Antibody Fv variants against a DeoR-type helix-turn-helix protein

The target was an HTH DeoR-type domain-containing protein from Eubacteriales, or possibly one domain of it. Its site was largely helical and combined basic, acidic and hydrophobic side chains.

Target sequence: MSPSERRSAILRLLCKRRHETATNLAEEFGVSERTIRADLVILSCYYPIQVLRGRYGGGASLPNWFHMESKTLSPKQEALLRKLRGTLDGDDLQVLNSILAQFALYWEYR

Starting Fv: VH: QVQLQESGPGLVKPSETLSLTCTVSGFSVSNGYWHWVRQAPGKGLEWLGVIDSGGSTGYNTPFTSRLTISVDTSKNQFSLKLSSVTAADTAVYYCARGYGYIILHWGQGTLVTVSS VL: EIVLTQSPDFQSVTPKEKVTITCRASQSVNSMLHWYQQKPDQSPKLLIKHASTLLSGIPSRFSGSGSGTDFTLTINSLEAEDAATYYCQQGDSIPLTFGQGTKLEIK

This is the structural model for those sequences.
Amino acid sequence: MSPSERRSAILRLLCKRRHETATNLAEEFGVSERTIRADLVILSCYYPIQVLRGRYGGGASLPNWFHMESKTLSPKQEALLRKLRGTLDGDDLQVLNSILAQFALYWEYR
Amino acid sequence: QVQLQESGPGLVKPSETLSLTCTVSGFSVSNGYWHWVRQAPGKGLEWLGVIDSGGSTGYNTPFTSRLTISVDTSKNQFSLKLSSVTAADTAVYYCARGYGYIILHWGQGTLVTVSS
Amino acid sequence: EIVLTQSPDFQSVTPKEKVTITCRASQSVNSMLHWYQQKPDQSPKLLIKHASTLLSGIPSRFSGSGSGTDFTLTINSLEAEDAATYYCQQGDSIPLTFGQGTKLEIK
């Protein structure tokens, strides 16, 4: 399983389980906990994954409101919102950026 | 090394409760995923349910009203109770440790016969 | 519930030949498809996890492929000890489900 395939699988697991420890993920995928923690950091850049520490053995959770398949912007919807970014400033721009971060499938950092 | 051993009565009367215990060695039952799977004589494998370290359970649909899976951390055991059994519940019962939903370490299995 | 349908149900095979067993899922399980071997009067043994990852200690003549809904277990040169029943299992969604099994016998 490639790193990209593993990260996709972790995301799908979190969408169903909502939370999991790094220890359990490391066992399930046959990799080190360090590898899983790196995967979770990468995923948290694109999805609302909360990385957990301490008493949980470390790991991640995904909010119940997030759903990959039912809440994603269409390509046309995303294109319109990206176009509108240029016309907004201040709080309105921050809100629009949060909409793109939450609902665009492939939101990227600048 | 993880070792699992099923124990319980080999004969259960119809309408009674089938009760099995899995004793775990070499790993703490407080961690990981703990499954029950059964196999009727000459038939295929049937997943019954799972309990995770947080106590959350998932049961196979036909068993949701009759099946209870529980953990006893003081004895390092997990258990199965299947109420209101019939002859259709005659099977070899396996306990197993999963790496999540990958079932890796299996007990030897115990035959439970439901008969008058 | 995700139904897994294996094919064939039964196959009688000459030693040294290539064997192919298929597993079809009623909906996508992505790569969360695992293969087990069960010899008579024994517990199942995990051979392959995540469609294609061979477990440590399993002979290299075993391989797995596929993703989504269509999966294949291959034994490239059958040995007499490979006579067993083979099961696929999906680990994508509860309830976890097994295929009905494929029994291999030696001619």
């Amino acid at each position: 399983m490639s790193p990209s395939e593993r990260r996709s699988a972790i995301l799908r697991l979190l969408c169903k389980r909502r939370h999991e420890t790094a220890t359990n993920l490391a066992e399930e995928f046959g990799v080190s906990e360090r590898t899983i923690r790196a995967d979770l950091v990468i995923l948290s850049c694109y999805y609302p994954i909360q990385v957990l520490r301490g008493r949980y053995g470390g790991g991640a959770s995904l909010p119940n409101w997030f759903h990959m398949e039912s809440k994603t912007l269409s390509p046309k919807q995303e294109a319109l919102l990206r176009k509108l970014r240029g016309t907004l400033d201040g709080d309105d721009l921050q809100v629009l950026n949060s909409i793109l971060a939450q609902f665009a499938l492939y939101w990227e950092y600048r | 090394q993880v070792q699992l051993q099923e124990s319980g009565p080999g004969l259960v009367k119809p309408s009674e409760t089938l009760s099995l215990t899995c004793t775990v060695s070499g790993f703490s039952v407080s961690n990981g995923y703990w499954h029950w799977v059964r196999q009727a004589p000459g038939k295929g494998l049937e997943w019954l349910g799972v309990i995770d370290s947080g106590g959350s359970t998932g049961y196979n649909t036909p068993f949701t009203s009759r099946l209870t899976i529980s953990v006893d951390t003081s004895k390092n055991q997990f258990s199965l109770k299947l109420s209101s059994v019939t002859a259709a519940d005659t099977a070899v019962y396996y306990c197993a440790r999963g790496y999540g939903y990958i079932i890796l370490h299996w007990g030897q299995g115990t035959l439970v016969t439901v008969s008058s | 519930e995700i139904v897994l349908t294996q094919s064939p149900d039964f196959q009688s095979v000459t030693p040294k030949e290539k064997v192919t067993i298929t597993c079809r899922a009623s909906q996508s399980v992505n790569s969360m498809l695992h293969w087990y071997q069960q010899k008579p009067d024994q517990s199942p043994k995990l051979l392959i996890k995540h469609a294609s990852t061979l477990l440590s200690g399993i002979p290299s003549r075993f391989s797995g492929s596929g993703s989504g809904t269509d999966f294949t277990l291959t034994i490239n040169s059958l040995e007499a000890e490979d006579a067993a029943t083979y099961y696929c299992q999906q680990g994508d969604s509860i309830p976890l489900t097994f295929g009905q099994g494929t029994k291999l016998e030696i001619k």

All structures and outcomes here came from computational prediction, not from experiments. Numbering runs sequentially along each chain, without an antibody scheme.

In the starting model, heavy-chain Tyr33 hydrogen-bonded to target Glu20, and heavy-chain Arg97 formed a salt bridge with target Glu27. Heavy-chain Tyr99, Tyr101 and Ile102 rested against target Glu27, Arg17 and Glu28, respectively. The light-chain loops met target Met1, Arg12, Lys16 and Phe29. Each mutant was built on and compared with the best design so far, called the template.

When heavy-chain G100H + light-chain K49F was introduced into the template, predicted binding declined sharply. Heavy-chain Gly100 in CDR-H3 had grazed target Arg17 and Glu28, and light-chain Lys49, a framework residue, had grazed target Glu28 and Gly30. The mutant could not be placed reliably on the target, and the effects of its mutations could not be separated.

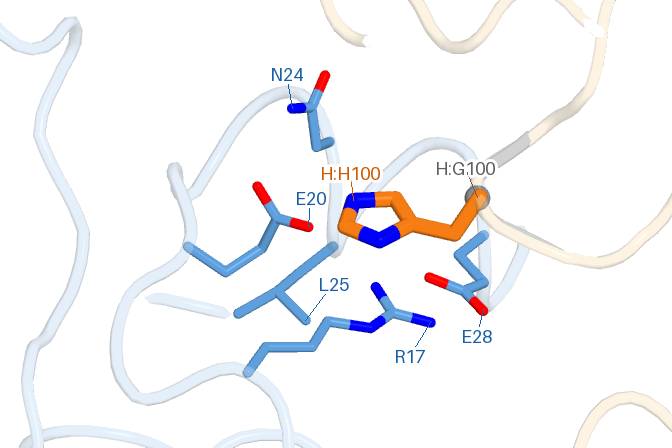
Heavy-chain G100H is overlaid on the template's pose, with the old side chain gray, the new one orange, and target residues including Arg17 and Glu28 blue. These views use one predicted model apiece and draw its polar contacts as dashes; only those that persist from model to model count as bonds in the text.

Relative to the template, heavy-chain Y99M made the Fv a better predicted binder. The CDR-H3 tyrosine had leaned on target Glu27, whereas methionine lay along both Glu27 and Glu28, perhaps because a flexible chain followed their aliphatic portions more easily. Light-chain Lys49 gained a hydrogen bond to the target Glu28 backbone, while heavy-chain Ile102 eased away from that residue. This mutant became the template.

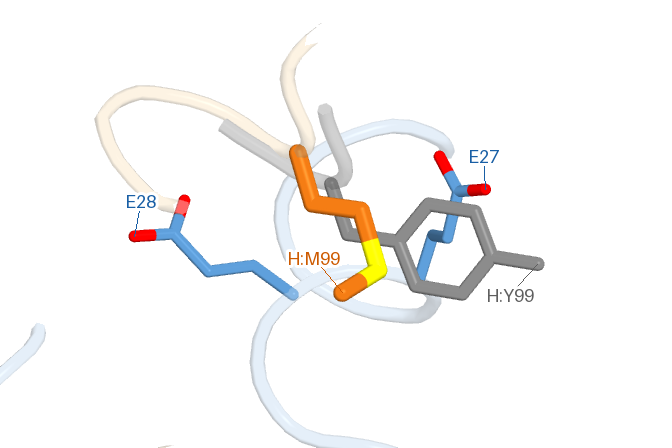
Heavy-chain Y99M is shown with target Glu27 and Glu28.

Heavy-chain G100Q was likely a major setback. Glycine had sat at the edge of contact with target Arg17 and Glu28, and glutamine left no dependable model of the complex. The loop may have needed glycine's small size or its backbone freedom.

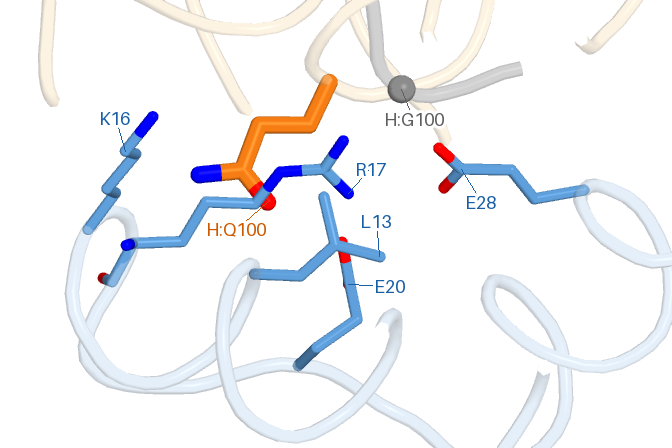
Heavy-chain G100Q is overlaid on the template's pose near target Lys16, Arg17, Glu20 and Glu28.

When heavy-chain Y33E + M99H was introduced, modelled binding fell steeply. Heavy-chain Tyr33 in CDR-H1 had both packed against and hydrogen-bonded to target Glu20, and heavy-chain Met99 had covered target Glu27 and Glu28. The mutant's position on the target was uncertain. A glutamate facing Glu20 could have been repelled, but either mutation might have been responsible.

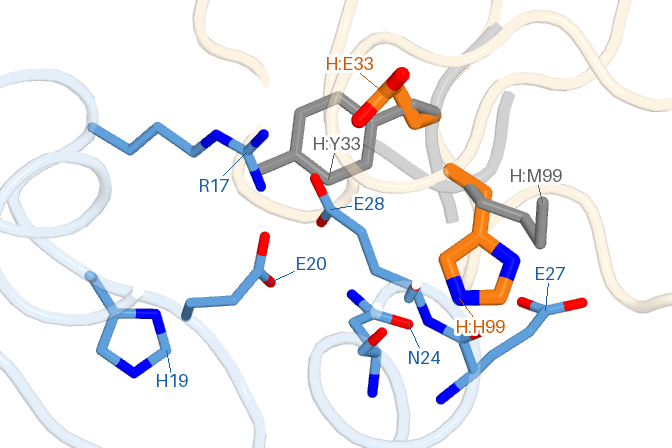
Heavy-chain Y33E + M99H is overlaid on the template's pose near target Glu20, Glu27 and Glu28.

Relative to the template, light-chain K49F + H50Y gave a much poorer predicted binder. The lysine had bonded to the backbone of target Glu28, and the CDR-L2 histidine had nestled against target Met1 and Phe29. Phenylalanine could not donate that bond and tyrosine needed more room, but without a trustworthy pose neither explanation could be checked.

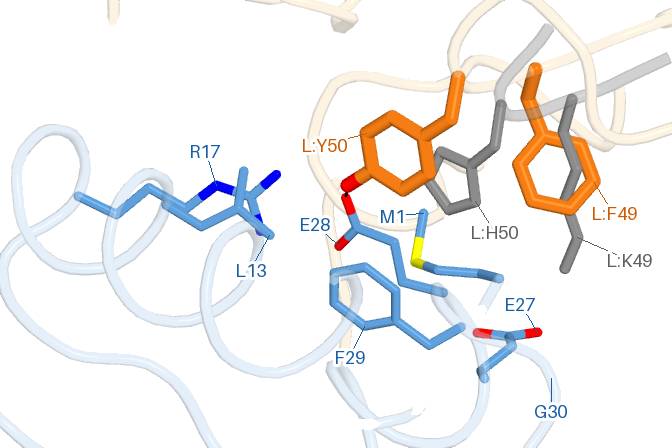
Light-chain K49F + H50Y is shown with target Met1, Glu28 and Phe29.

Heavy-chain Y101N was likely a wash. In this template the CDR-H3 tyrosine only brushed target Arg17 and Glu28, and asparagine did the same, suggesting that the ring contributed little at this stage. The template kept tyrosine.

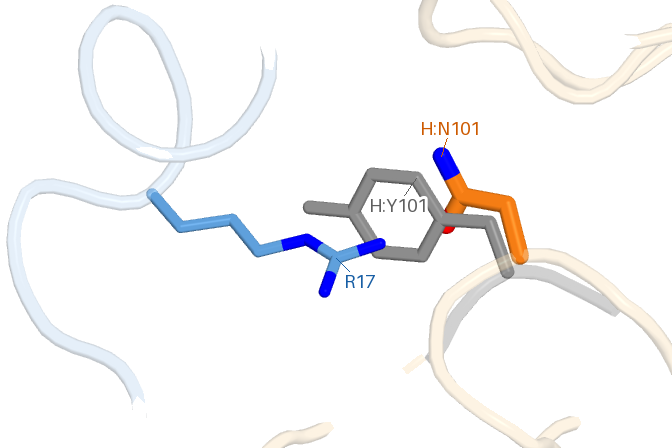
Heavy-chain Y101N is shown beside target Arg17.

When heavy-chain I102H was introduced, predicted binding dropped markedly. The CDR-H3 isoleucine had made only glancing contact with target Glu28, yet histidine left the Fv without a convincing placement. So slight a contact did not explain the loss.

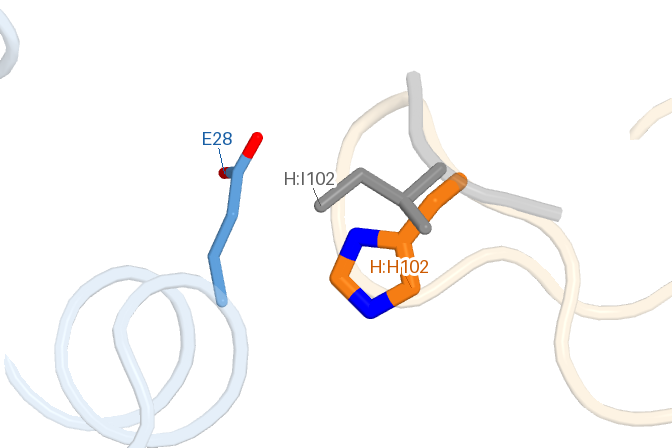
Heavy-chain I102H is shown beside target Glu28.

Relative to the template, light-chain M32F made the Fv a better binder in the prediction. The CDR-L1 methionine had rested on target Ala9, while phenylalanine reached Ala9, Arg12 and Leu13, its broad ring apparently suiting this helix face. Heavy-chain Ile102 regained its packing against target Glu28, and light-chain His50 gained a hydrogen bond to the same residue. A backbone hydrogen bond between light-chain Asp92 and target Lys16 was lost. The mutation was carried forward.

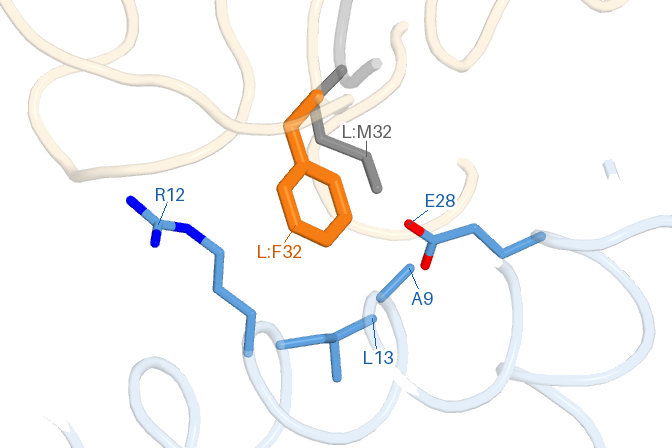
Light-chain M32F is shown with target Ala9, Arg12, Leu13 and Glu28.

Light-chain V29I likely made no real difference. The CDR-L1 valine had no consistent contact with the target, and the slightly larger isoleucine merely skimmed target Arg12. The hydrogen bond between light-chain His50 and target Glu28 disappeared without evident cost. Valine was retained.

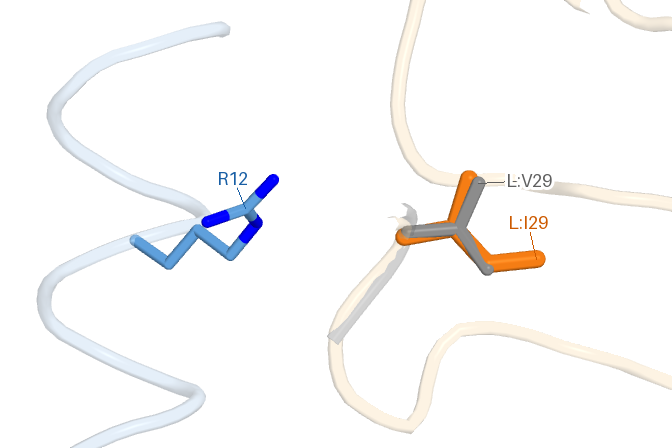
Light-chain V29I is shown beside target Arg12.

When light-chain N30S + S31I was introduced, predicted binding improved. At CDR-L1 position 30, serine lay against target Arg12 as asparagine had. At position 31, isoleucine turned a faint touch on target Met1 and Ala9 into real packing. Covering those nonpolar side chains was a plausible source of the gain, although neither mutation was tested alone. Both entered the template.

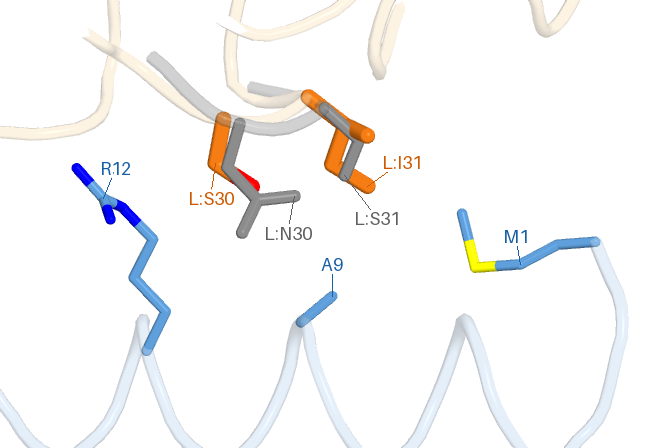
Light-chain N30S + S31I is shown with target Met1, Ala9 and Arg12.

Relative to the template, light-chain S93G gave a roughly equivalent predicted binder. Removing the CDR-L3 serine's side chain eliminated a hydrogen bond to target Lys16, and light-chain Phe32 slipped off target Leu13. The bond seemed dispensable, possibly because light-chain Asp92 already paired with that lysine. The template kept serine.

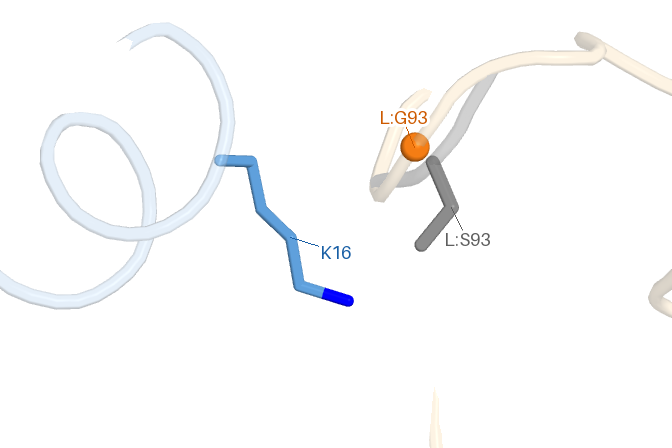
Light-chain S93G is shown beside target Lys16.

Light-chain F32I + S93M was likely a large setback. Phenylalanine had covered target Ala9, Arg12 and Leu13, but isoleucine hardly reached Ala9 and Arg12. Methionine gave up the serine's hydrogen bond to target Lys16, and light-chain His50 lost its bond to target Glu28. Light-chain Asp92 gained packing with target Arg12 and a backbone hydrogen bond to target Lys16, which did not compensate. Since glycine had been tolerated in place of the serine, the missing ring was the likelier cause, though methionine's bulk could also have hurt.

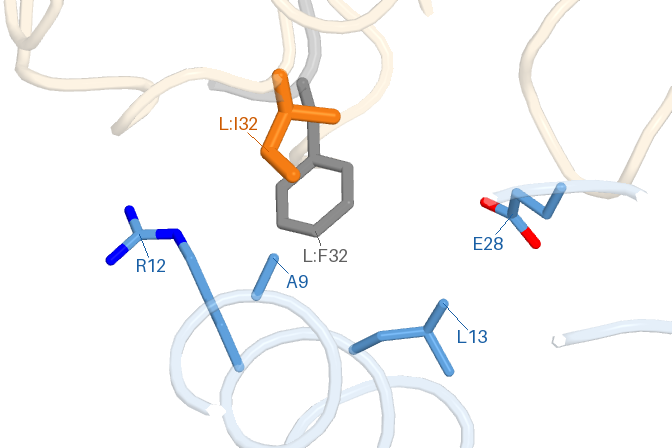
Light-chain F32I is shown with target Ala9, Arg12, Leu13 and Glu28.

When heavy-chain I102F was introduced, modelled binding declined severely. Phenylalanine packed against target Glu28 just as isoleucine had, while light-chain Phe32 lost its hold on target Leu13. These changes seemed too small to account for the result. Taken with the histidine mutant, it suggested that a ring fitted this position less well than a branched aliphatic chain.

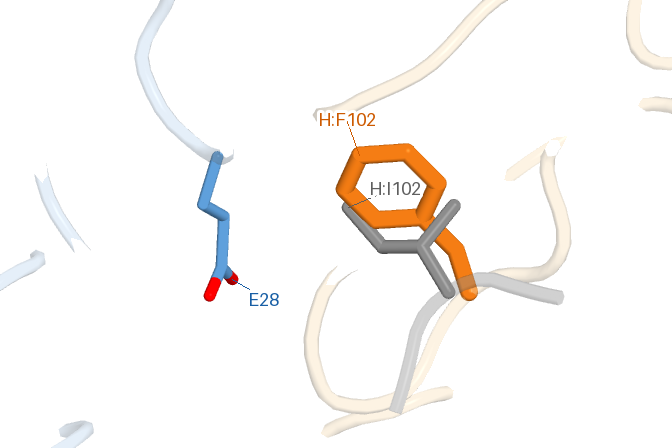
Heavy-chain I102F is shown beside target Glu28.

Relative to the template, heavy-chain G100Y made the Fv a far poorer predicted binder. With a large ring replacing the glycine next to target Arg17 and Glu28, no credible complex emerged, as had happened with glutamine.

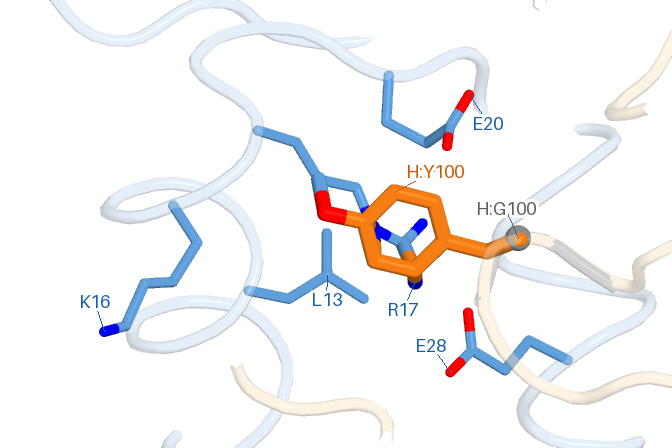
Heavy-chain G100Y is shown with target Leu13, Lys16, Arg17, Glu20 and Glu28.

Heavy-chain G100N was likely a serious setback. Asparagine packed against target Arg17 and hydrogen-bonded to target Glu28, both of which glycine had scarcely touched, so the contacts did not explain the decline. Every replacement tried here fared badly, consistent with a need for glycine's backbone flexibility or minimal size.

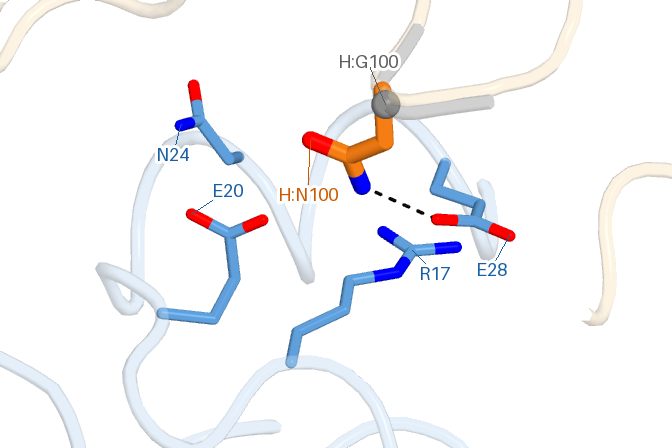
Heavy-chain G100N is shown with target Arg17, Glu20, Asn24 and Glu28.

When light-chain I31N + D92N was introduced, predicted binding weakened greatly. The polar asparagine at position 31 kept little of isoleucine's contact with target Met1 and Ala9. Neutralizing the CDR-L3 aspartate removed its salt bridges to target Arg12 and Lys16. Target Arg12 also lost a backbone hydrogen bond with light-chain Ser28 and packing with light-chain Ser30, and light-chain His50 no longer bonded to target Glu28. Lost hydrophobic contact and lost charge pairing may both have mattered.

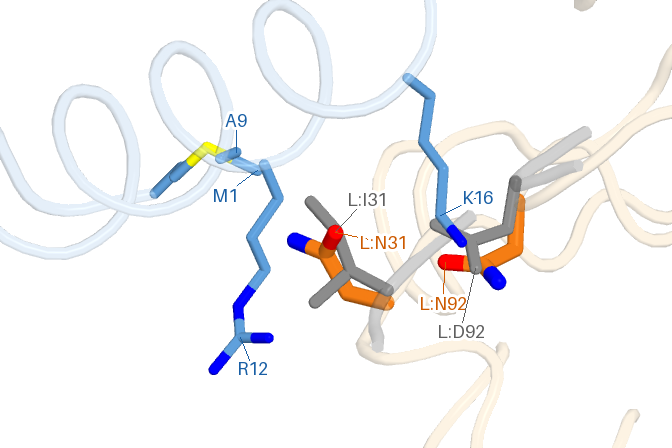
Light-chain I31N + D92N is shown with target Met1, Ala9, Arg12 and Lys16.

Relative to the template, heavy-chain L104N left the Fv a comparable predicted binder. Leucine and asparagine each only grazed target Glu27, so this CDR-H3 position appeared peripheral enough to accept either polarity. Leucine stayed.

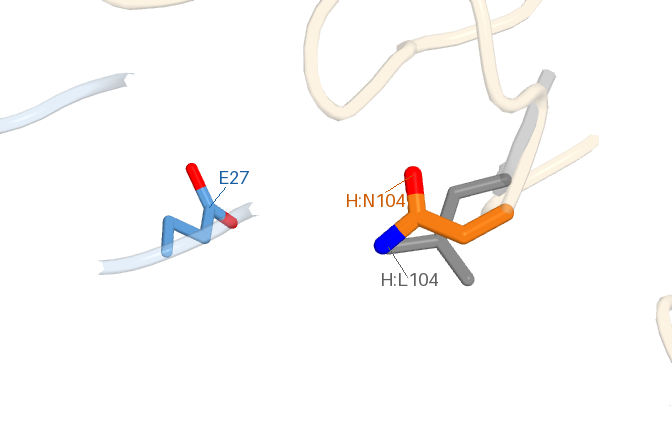
Heavy-chain L104N is shown beside target Glu27.

Heavy-chain R97F was likely a substantial setback. The CDR-H3 arginine's salt bridge with target Glu27 gave way to a marginal contact, and light-chain Phe32 lost its packing with target Leu13. The probable cause was that an uncharged ring could not complement the carboxylate.

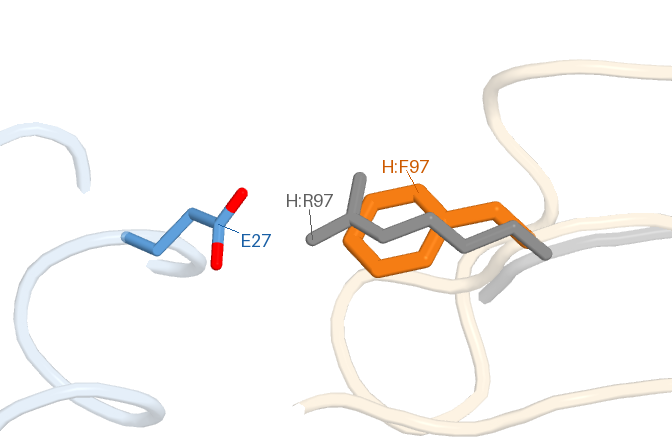
Heavy-chain R97F is shown beside target Glu27.

The best design overall carried heavy-chain Y99M and light-chain N30S + S31I + M32F. It was predicted to bind far better than the starting Fv, and its interface was modelled with confidence.

Final Fv: VH: QVQLQESGPGLVKPSETLSLTCTVSGFSVSNGYWHWVRQAPGKGLEWLGVIDSGGSTGYNTPFTSRLTISVDTSKNQFSLKLSSVTAADTAVYYCARGMGYIILHWGQGTLVTVSS VL: EIVLTQSPDFQSVTPKEKVTITCRASQSVSIFLHWYQQKPDQSPKLLIKHASTLLSGIPSRFSGSGSGTDFTLTINSLEAEDAATYYCQQGDSIPLTFGQGTKLEIK

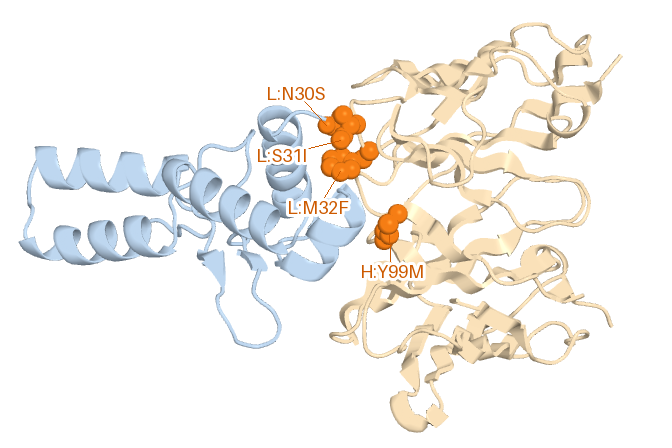
The whole final complex is shown with the target pale blue, the Fv pale orange, and side chains that differ from the start as orange spheres.

The predictions favored hydrophobic cover for target Met1, Ala9 and Leu13, supplied by an aliphatic light-chain Ile31 and an aromatic light-chain Phe32. They also favored complementary charges, with heavy-chain Arg97 facing target Glu27 and light-chain Asp92 facing target Arg12 and Lys16. Around target Glu27 and Glu28, they preferred nonpolar side chains without rings, heavy-chain Met99 and Ile102, together with heavy-chain Gly100. Hydrogen bonds from heavy-chain Tyr33 to target Glu20 and from light-chain Lys49 and His50 to target Glu28 rounded out the interface, although those antibody residues, like light-chain Ile31 and Asp92, were varied only in double mutants.

Heavy-chain positions 101 and 104 and light-chain positions 29 and 93 tolerated the single mutations tried. The predictions argued against any side chain at heavy-chain position 100, rings at heavy-chain position 102, removal of the salt-bridging charges, and smaller or polar residues over the target's hydrophobic patch.